# Substitutions in a minibinder against holo-[acyl-carrier-protein] synthase

An exposed β-strand poses a double problem for a binder: its backbone needs hydrogen-bond partners, while the greasy side chains around it need cover from water. This site on an alphaproteobacterial holo-[acyl-carrier-protein] synthase presented both, with charged residues at one end as well. The starting design, a 76-residue minibinder, paired its own strand with the target's and laid a helix across the adjoining sheet.

Target sequence: MNPVGLGFDLVDLERFRLLYGDSDPDTLCRVFTPHELEVTAAGADRWHRLAARWAVKEAVLKVLGGMQDGMSWTDIELRTAPDGSPSVKLHRGASAKAQSLGITSWLVSISHTDNTVGAVTIGAST

Starting binder: KLKFYVGADSPEELEDLKTEEDFKEMARGLAKIIIDFLKRYGEEPKSPNGFDDDEDSEDFKDLVQAIKDGKKAAAQ

Backbone model:
Amino acid sequence: MNPVGLGFDLVDLERFRLLYGDSDPDTLCRVFTPHELEVTAAGADRWHRLAARWAVKEAVLKVLGGMQDGMSWTDIELRTAPDGSPSVKLHRGASAKAQSLGITSWLVSISHTDNTVGAVTIGAST
Amino acid sequence: KLKFYVGADSPEELEDLKTEEDFKEMARGLAKIIIDFLKRYGEEPKSPNGFDDDEDSEDFKDLVQAIKDGKKAAAQ
């Protein structure tokens, strides 16, 4: 494995809820994939789980060099691997950019406190 | 060499990092995560593709600087 870049991002949960807590479904669909919205739809911790996905998207985007024409937030999707660990799936423009950088795999780590979510992503070639 | 990109959605996330020791403390936490990942794939801290977590190393200094840069960018 040859690591290419590490992204790290911190998200304030209270601020995240204020920005997105009253958002209509169309606004949320511009950021989160249907799968991400579906798996987070229930439970008292919905906004923690959405904030975690946002933090991952931001951290990945930093490695890719920022938002570019032809990309959207839904191109960067947080999934759950069979062993229960977080994983990243890239689509469309984000996938193409990662390929141009030689990135074939992503390592993901998420942690949080009462009001902060942090995400570390490492893009690597294999 | 591994490159580091650190940020926060708002300056409040990083405002508690004020001293050199504060930045090093965050860097130590991140370094542990980096080393654990790399070891799973056979990269020891001193290998060419590893992360050297000695606090005098270029790798650690680069990580500390990336955290400082991330705080500065979040404040703008």
């Amino acid at each position: 494995m040859n690591p290419v870049g590490l992204g790290f991002d911190l998200v304030d949960l209270e601020r995240f809820r204020l920005l997105y807590g009253d958002s209509d479904p169309d606004t949320l669909c511009r950021v989160f994939t249907p799968h991400e919205l579906e798996v987070t739809a229930a439970g008292a911790d919905r906004w923690h789980r959405l904030a975690a996905r946002w933090a991952v998207k931001e951290a990945v985007l930093k490695v890719l060099g920022g938002m570019q024409d032809g990309m959207s937030w839904t191109d960067i999707e947080l999934r759950t691997a069979p062993d229960g660990s977080p994983s990243v799936k890239l689509h469309r423009g984000a996938s193409a950019k990662a390929q141009s950088l030689g990135i074939t795999s992503w390592l993901v780590s998420i942690s949080h406190t009462d009001n902060t979510v942090g995400a570390v992503t490492i893009g690597a070639s294999t | 060499k591994l490159k580091f990109y650190v940020g926060a959605d708002s300056p409040e996330e990083l405002e508690d990092l004020k001293t050199e020791e504060d930045f090093k403390e965050m860097a130590r936490g991140l370094a542990k995560i980096i080393i654990d990942f790399l070891k799973r794939y056979g990269e020891e801290p001193k290998s060419p593709n590893g992360f050297d977590d000695d606090e005098d190393s270029e790798d650690f200094k680069d990580l500390v600087q990336a955290i400082k840069d991330g705080k500065k960018a979040a404040a703008q």

Nothing was measured at the bench; all structures and binding effects were computed. Each step altered the parent, meaning the best design up to that point, and every substitution was in the binder.

## Step 1: L2M, E13L, Y41N

In the starting binder, loop residue L2 rested on target P3 and G5, and helix residue Y41 on target M1 and L107. Loop residue E13 touched target L10 and hydrogen-bonded to the backbone of target D12, close to its negative charge.

The substitutions brought a large predicted gain, and all were carried forward. M2 additionally reached target V4 and L6, L13 lay against target L10, V11 and D12, and N41 kept the tyrosine's partners. Relief of charge repulsion and wider nonpolar contact probably helped, though their shares could not be separated.

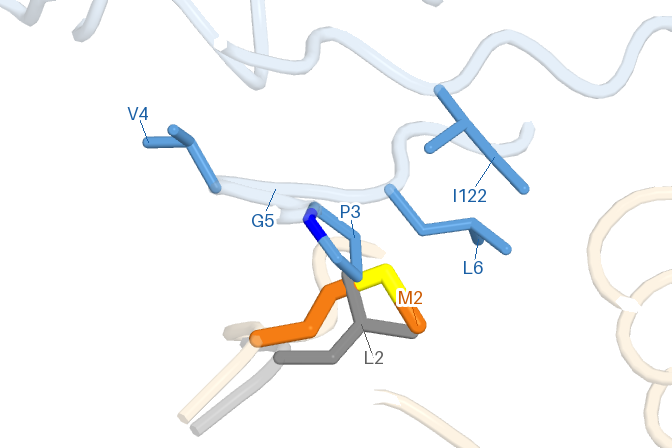
L2M beside target P3, V4, G5, L6 and I122, with the old side chain gray, the new one orange and target residues blue. Throughout, dashed lines are the polar contacts of just the one model drawn; a bond that most other predictions lack is treated as absent in the text.

## Step 2: A8W, N49L

Binder A8, in the strand, only grazed target D9 and L10. Loop residue N49 hydrogen-bonded to the target's M1 backbone and to its N2, and also touched its P3.

This pair was predicted to impair binding severely, so the parent stayed. The variant could not be placed reliably on the target, leaving no contacts to explain the loss.

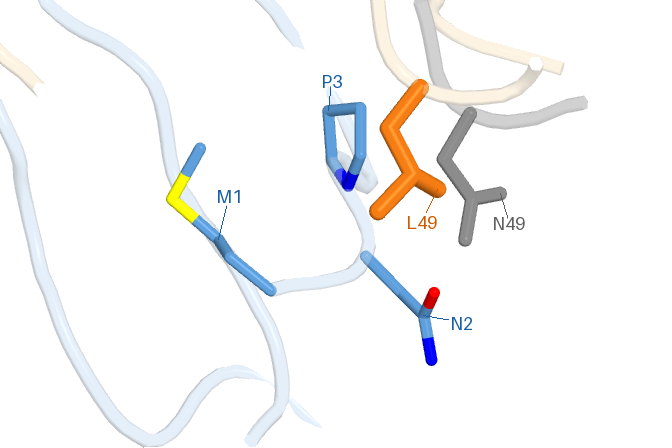
N49L with target M1, N2 and P3.

## Step 3: M2I, E12K

The parent's M2 ran along target P3 through L6, while its loop residue E12 hardly reached target R15.

A predicted loss followed, and neither substitution was kept. K12 formed a salt bridge with target D12, but I2 missed target V4 and binder S10 left target R15. Branched isoleucine may have followed the target strand less well than flexible methionine, and the new charge pair was not enough to yield a net gain.

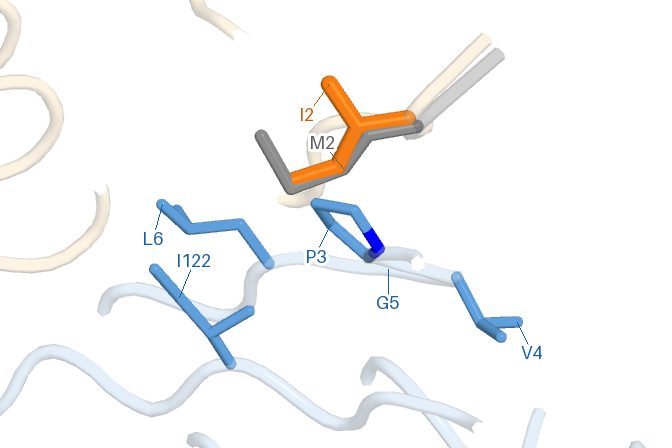
M2I with target P3, V4, G5, L6 and I122.

## Step 4: Y5I, N41E

Strand residue Y5 paired through its backbone with target L6 and F8 and leaned on target K62 and V63. Binder N41 touched target M1 and L107.

Predicted binding was essentially unchanged, and the parent was retained. I5 preserved the pairing but lost target V63, and E41 lost target L107. Those side-chain contacts therefore seemed dispensable, at least in this combination.

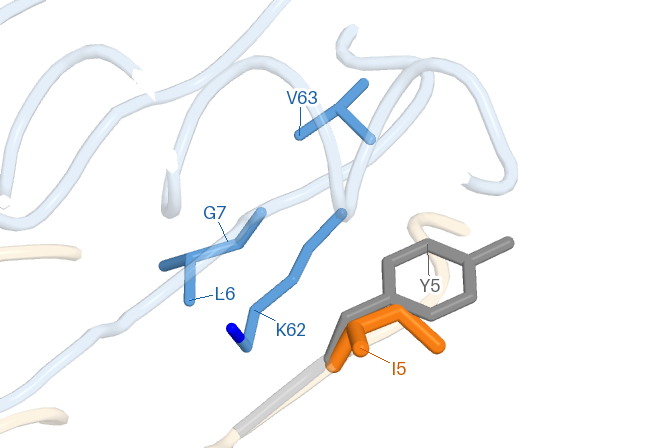
Y5I with target L6, G7, K62 and V63.

## Step 5: G7S, F37L

G7, in the binder's strand, made backbone hydrogen bonds with target F8 and L10. From the helix, F37 covered target L107, V108, S109, V120 and I122.

The variant was predicted to improve binding and became the parent. S7 added hydrogen bonds to target D9 and the target F8 backbone, while L37 covered the same patch as before. Binder L38 now reached target I122, and binder E43 reached target M1. The smaller leucine may have let the helix settle, although serine could also have contributed.

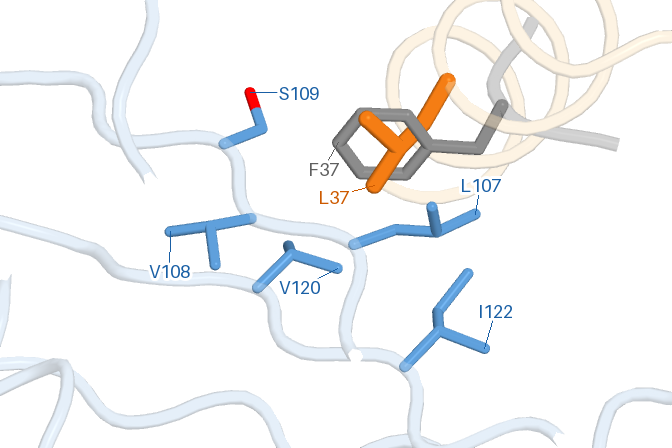
F37L with target L107, V108, S109, V120 and I122.

## Step 6: F4E, V6M, L30F

Strand residue F4 lay on target L6, while strand residue V6 and helix residue L30 both met target F8.

The predicted loss was large, and the variant was dropped. E4 still touched target L6, M6 added target L10, and F30 added target L10 and V120, but binder M26 lost target F8. A carboxylate against a greasy side chain, or crowding around target F8, plausibly outweighed the extra contact.

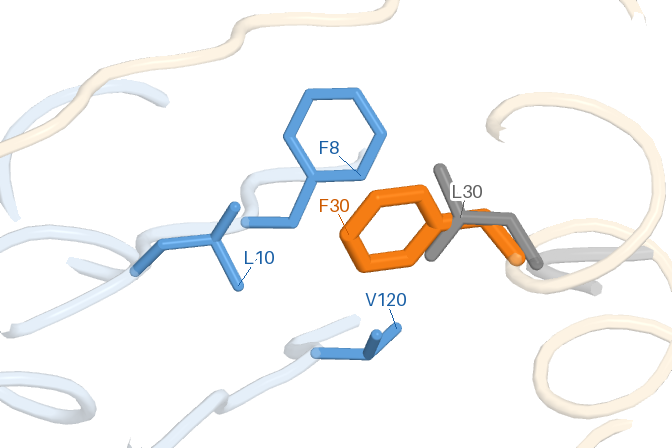
L30F with target F8, L10 and V120.

## Step 7: L13W, N41F

Binder L13 sat against target L10, V11 and D12, and in this parent N41 touched target L107.

Aromatics at these positions were predicted to impair binding sharply and were not kept. W13 held only target L10. F41 reached target M1 as well as L107, but binder E43 lost its hydrogen bond to target M1. Either ring may have been too bulky for its surroundings.

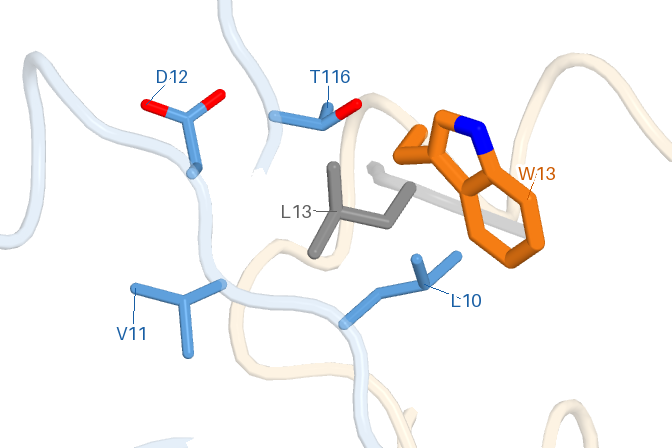
L13W with target L10, V11, D12 and T116.

## Step 8: M2L, D9R, N49T

Binder D9, in the loop after the strand, paired with the target L10 backbone, touched target V11 and hydrogen-bonded to target W54, despite lying near the acidic target D9 and E58. Binder M2 spanned target P3 through L6 plus I122, and binder N49 met target M1 and P3.

A large predicted loss left the parent in place. R9 made a salt bridge with target E58 but gave up the hydrogen bond to target W54. L2 lost target L6 and I122, and T49 touched only target N2. Better charge matching apparently could not repay the lost hydrogen bonds and packing.

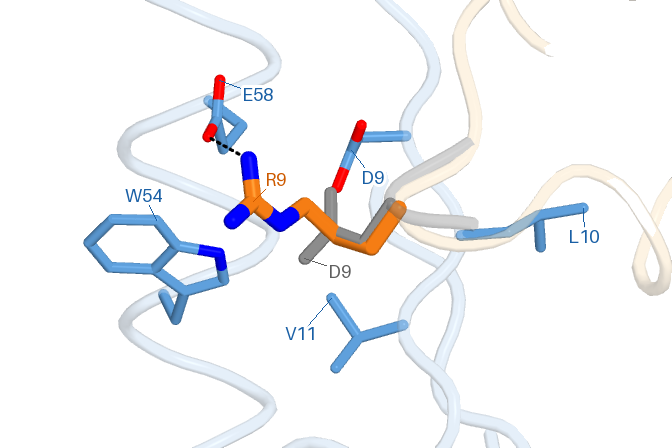
D9R with target D9, L10, V11, W54 and E58.

## Step 9: L30F, I33S

These helix residues faced the target's sheet, L30 against target F8 and I33 against target V120.

The pair was set aside after a large predicted loss. F30 stayed on target F8, but binder M26 again lost that contact, and S33 scarcely reached target V120. Small, polar serine probably left nonpolar surface uncovered, and the ring may have displaced its neighbour.

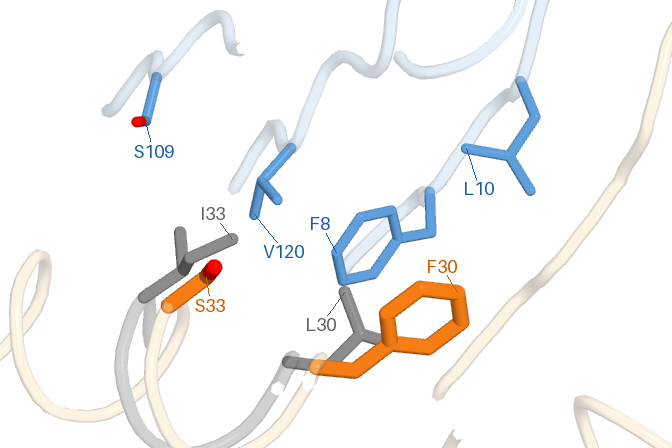
L30F and I33S with target F8, L10, S109 and V120.

## Step 10: K1F, M2F, K3I

At the binder's N-terminus, K1 brushed target V4, M2 lay across target P3 through L6 and I122, and K3 paired with the backbone of target V4 and L6.

Together the substitutions were predicted to impair binding greatly, and none was retained. F1 found no stable partner, F2 kept only target P3 and L6, and I3 lost the pairing with target V4. The added bulk seemed to fray this end of the strand.

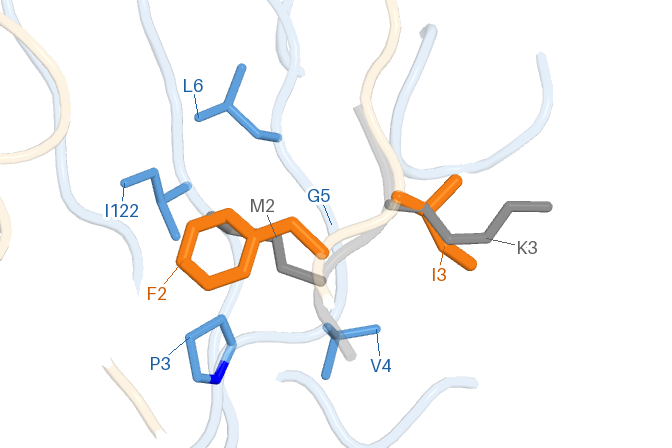
M2F and K3I with target P3, V4, G5, L6 and I122.

## Step 11: K3D, L37F, N49V

Binder K3 paired with target V4 and L6, and binder L37 covered target L107 through S109, V120 and I122. Binder N49 hydrogen-bonded to the target M1 backbone and touched target P3.

The result was a large predicted loss, so the parent stood. D3 let go of target V4, V49 barely met the target's N-terminus, and both F37 and binder L38 lost target I122. This fitted a preference for leucine at position 37, as in step 5, without isolating it.

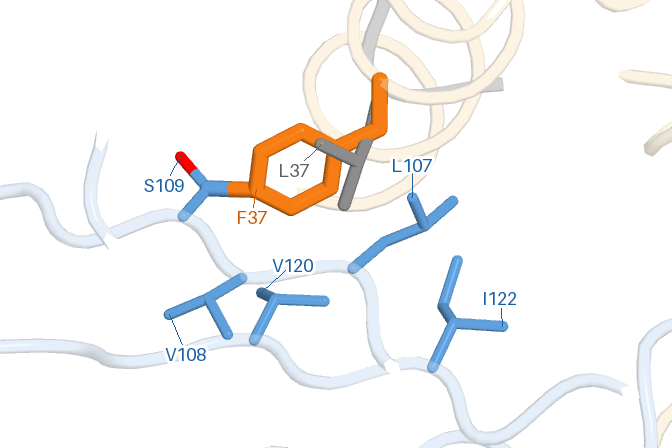
L37F with target L107, V108, S109, V120 and I122.

## Step 12: E12Q, L38V

Binder E12 made only glancing contact with target R15, while L38, in the helix, rested on target I122.

Though chemically mild, the pair was predicted to impair binding heavily and was discarded. Q12 had no lasting contact, V38 touched target M1 instead of I122, and binder L37 lost target I122 too. Since position 12 had contributed little contact, the shorter valine was the likelier cause.

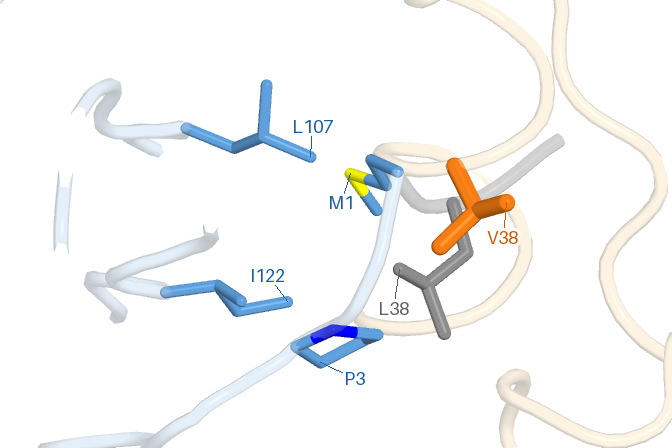
L38V with target M1, P3, L107 and I122.

## Step 13: S7M, D9I, E43D

Binder S7 paired with target F8 and L10 and hydrogen-bonded to target D9. The binder's own D9 bonded to target L10 and W54, and its loop residue E43 to the target M1 backbone.

This variant showed a large predicted loss and went no further. M7 now lay on target L6 and F8, and I9 on target F8, both without their backbone pairing, while D43 hardly reached target M1. The new greasy side chains may have drawn the strand out of register.

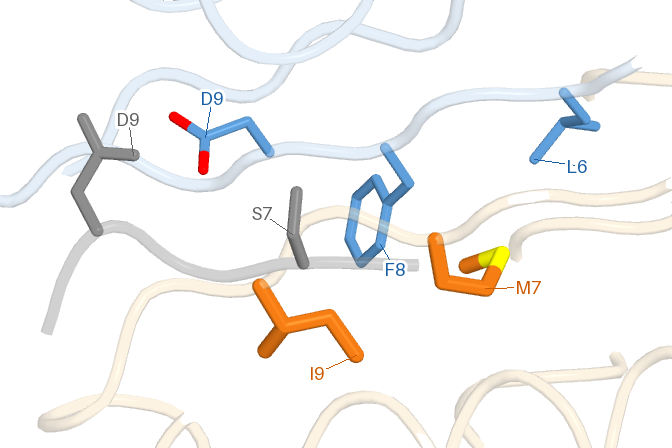
D9I and S7M with target L6, F8 and D9, the old binder superimposed on the new pose.

## Step 14: K3N, S7Y, L13E

The parent's K3 and S7 both paired with the target strand, S7 also bonding to target D9. Its L13 lay along target L10, V11 and D12.

With another large predicted loss, the parent remained. N3 and Y7 preserved the pairing, but Y7 traded serine's extra hydrogen bonds for contact with target K62. E13 touched only target L10 and put negative charge back beside target D12, probably restoring the repulsion removed in step 1.

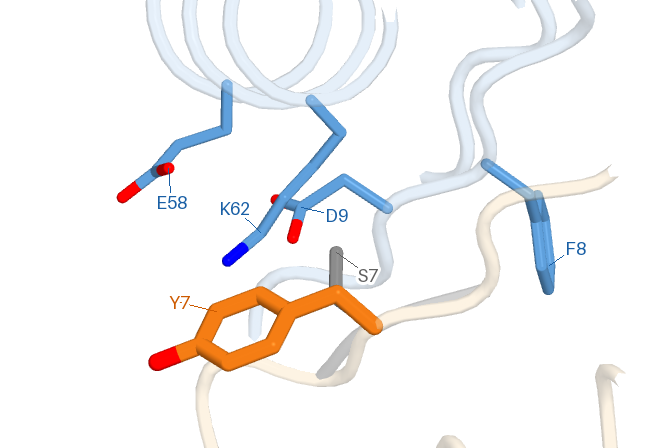
S7Y with target F8, D9, E58 and K62.

## Step 15: D9H, L30Y

Binder D9 bonded to target L10 and W54 and touched target V11, near the target's acids. Binder L30 met target F8.

These substitutions were predicted to impair binding severely and were dropped. H9 kept the hydrogen bonds and removed the like-charge approach, but lost target V11. Y30 added target V120 while binder M26 left target F8. Crowding by a ring at position 30 was again plausible, though histidine may have shared the blame.

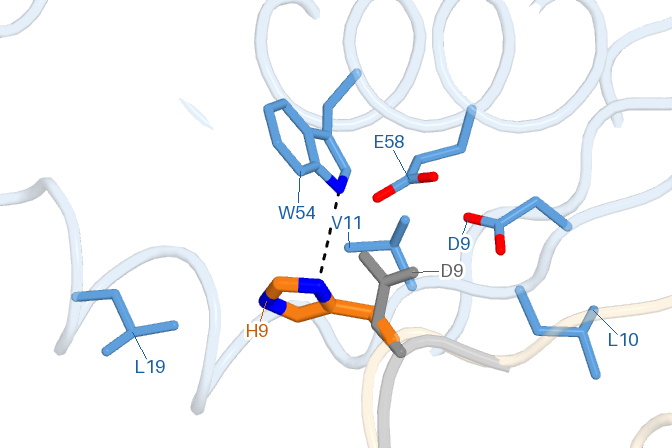
D9H with target D9, L10, V11, L19, W54 and E58.

## Step 16: K1I, L13H

Binder K1 only skimmed target V4, whereas binder L13 covered target L10, V11 and D12.

The outcome was a predicted loss, and the parent was kept. I1 made no consistent contact, and H13 held target L10 but exchanged target V11 and D12 for T116. Like glutamate and tryptophan, histidine appeared to fit this surface less well than leucine.

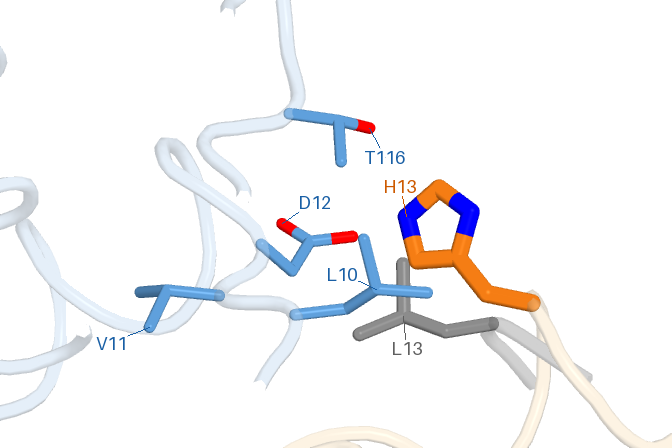
L13H with target L10, V11, D12 and T116.

## Step 17: S7G, E43I

Beyond its strand pairing, binder S7 hydrogen-bonded to target D9 and the target F8 backbone. Binder E43 touched target M1 and bonded to its backbone.

The pair was predicted to improve binding and was carried forward. G7 retained just the strand pairing, while I43 lay against target M1 and P3, and binder N49 left that proline. Nonpolar cover of the target's N-terminus likely helped, and serine's extra bonds were evidently not essential.

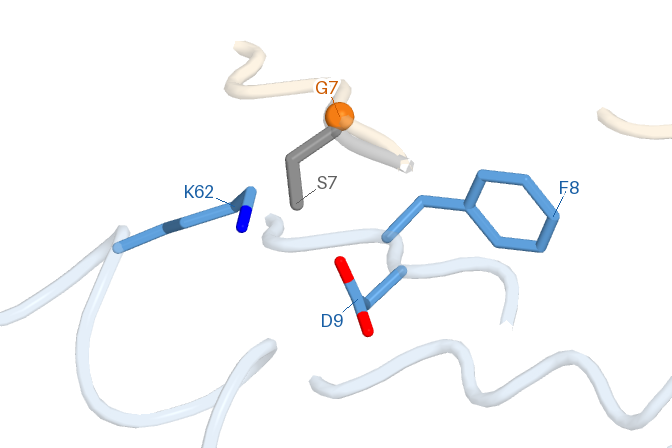
S7G with target F8, D9 and K62.

## Step 18: G7Y, L14F

Binder G7 paired with target F8 and L10, and loop residue L14 only grazed target L10.

A predicted loss meant that neither substitution was kept. Y7 maintained the pairing and reached target K62, while F14 remained as marginal as leucine. The contacts did not explain this result.

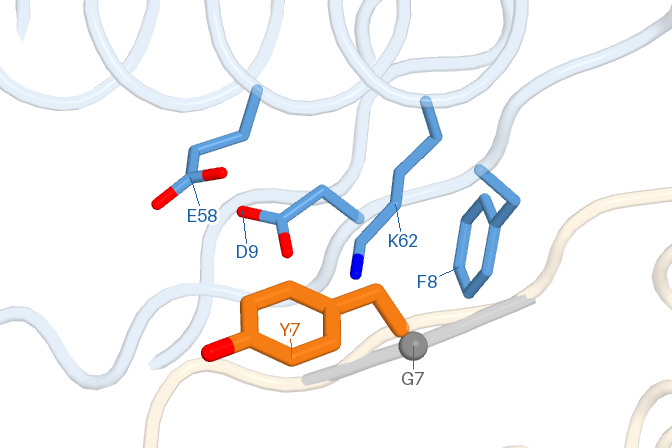
G7Y with target F8, D9, E58 and K62.

## The substitutions taken together

The best design overall came from step 17. It carried L2M, E13L, F37L, Y41N and E43I, with position 7 back at glycine. Its interface was modelled with confidence, and its predicted gain over the start was large.

Final binder: KMKFYVGADSPELLEDLKTEEDFKEMARGLAKIIIDLLKRNGIEPKSPNGFDDDEDSEDFKDLVQAIKDGKKAAAQ

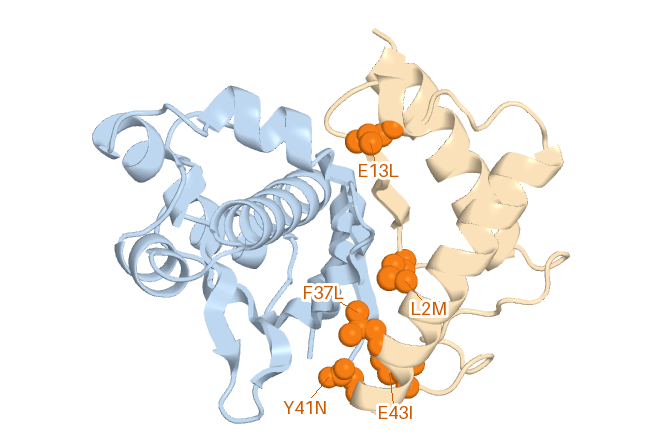
The whole final complex, with the target pale blue, the binder pale orange and side chains that differ from the start as orange spheres.

Because substitutions always came in groups, preferences at single positions remained inferences. The predictions favored a binder whose positions 3, 5, 7 and 9 paired with the backbone of target V4, L6, F8 and L10. Along that segment they favored flexible methionine at 2, nonpolar F4 and V6, small glycine or serine at 7, and aspartate at 9 bonding to target W54. Position 5 tolerated isoleucine in place of tyrosine.

Elsewhere they favored medium-sized aliphatic side chains on the binder: L13 beside target L10 through D12, L30 on target F8, I33 on target V120, L37 on the sheet around target I122 with L38 next to it, and I43 on target M1 and P3. Position 41 fared better in designs with a polar residue than with a ring.

The features to avoid, judging by the predicted losses, were rings at binder positions 2, 7, 13 and 30, acids at 4 and 13, shorter side chains at 33 and 38, and replacement of binder D9 or N49. New salt bridges and extra contacts brought no predicted gain in variants that also disturbed the strand pairing or the close nonpolar fit beside it.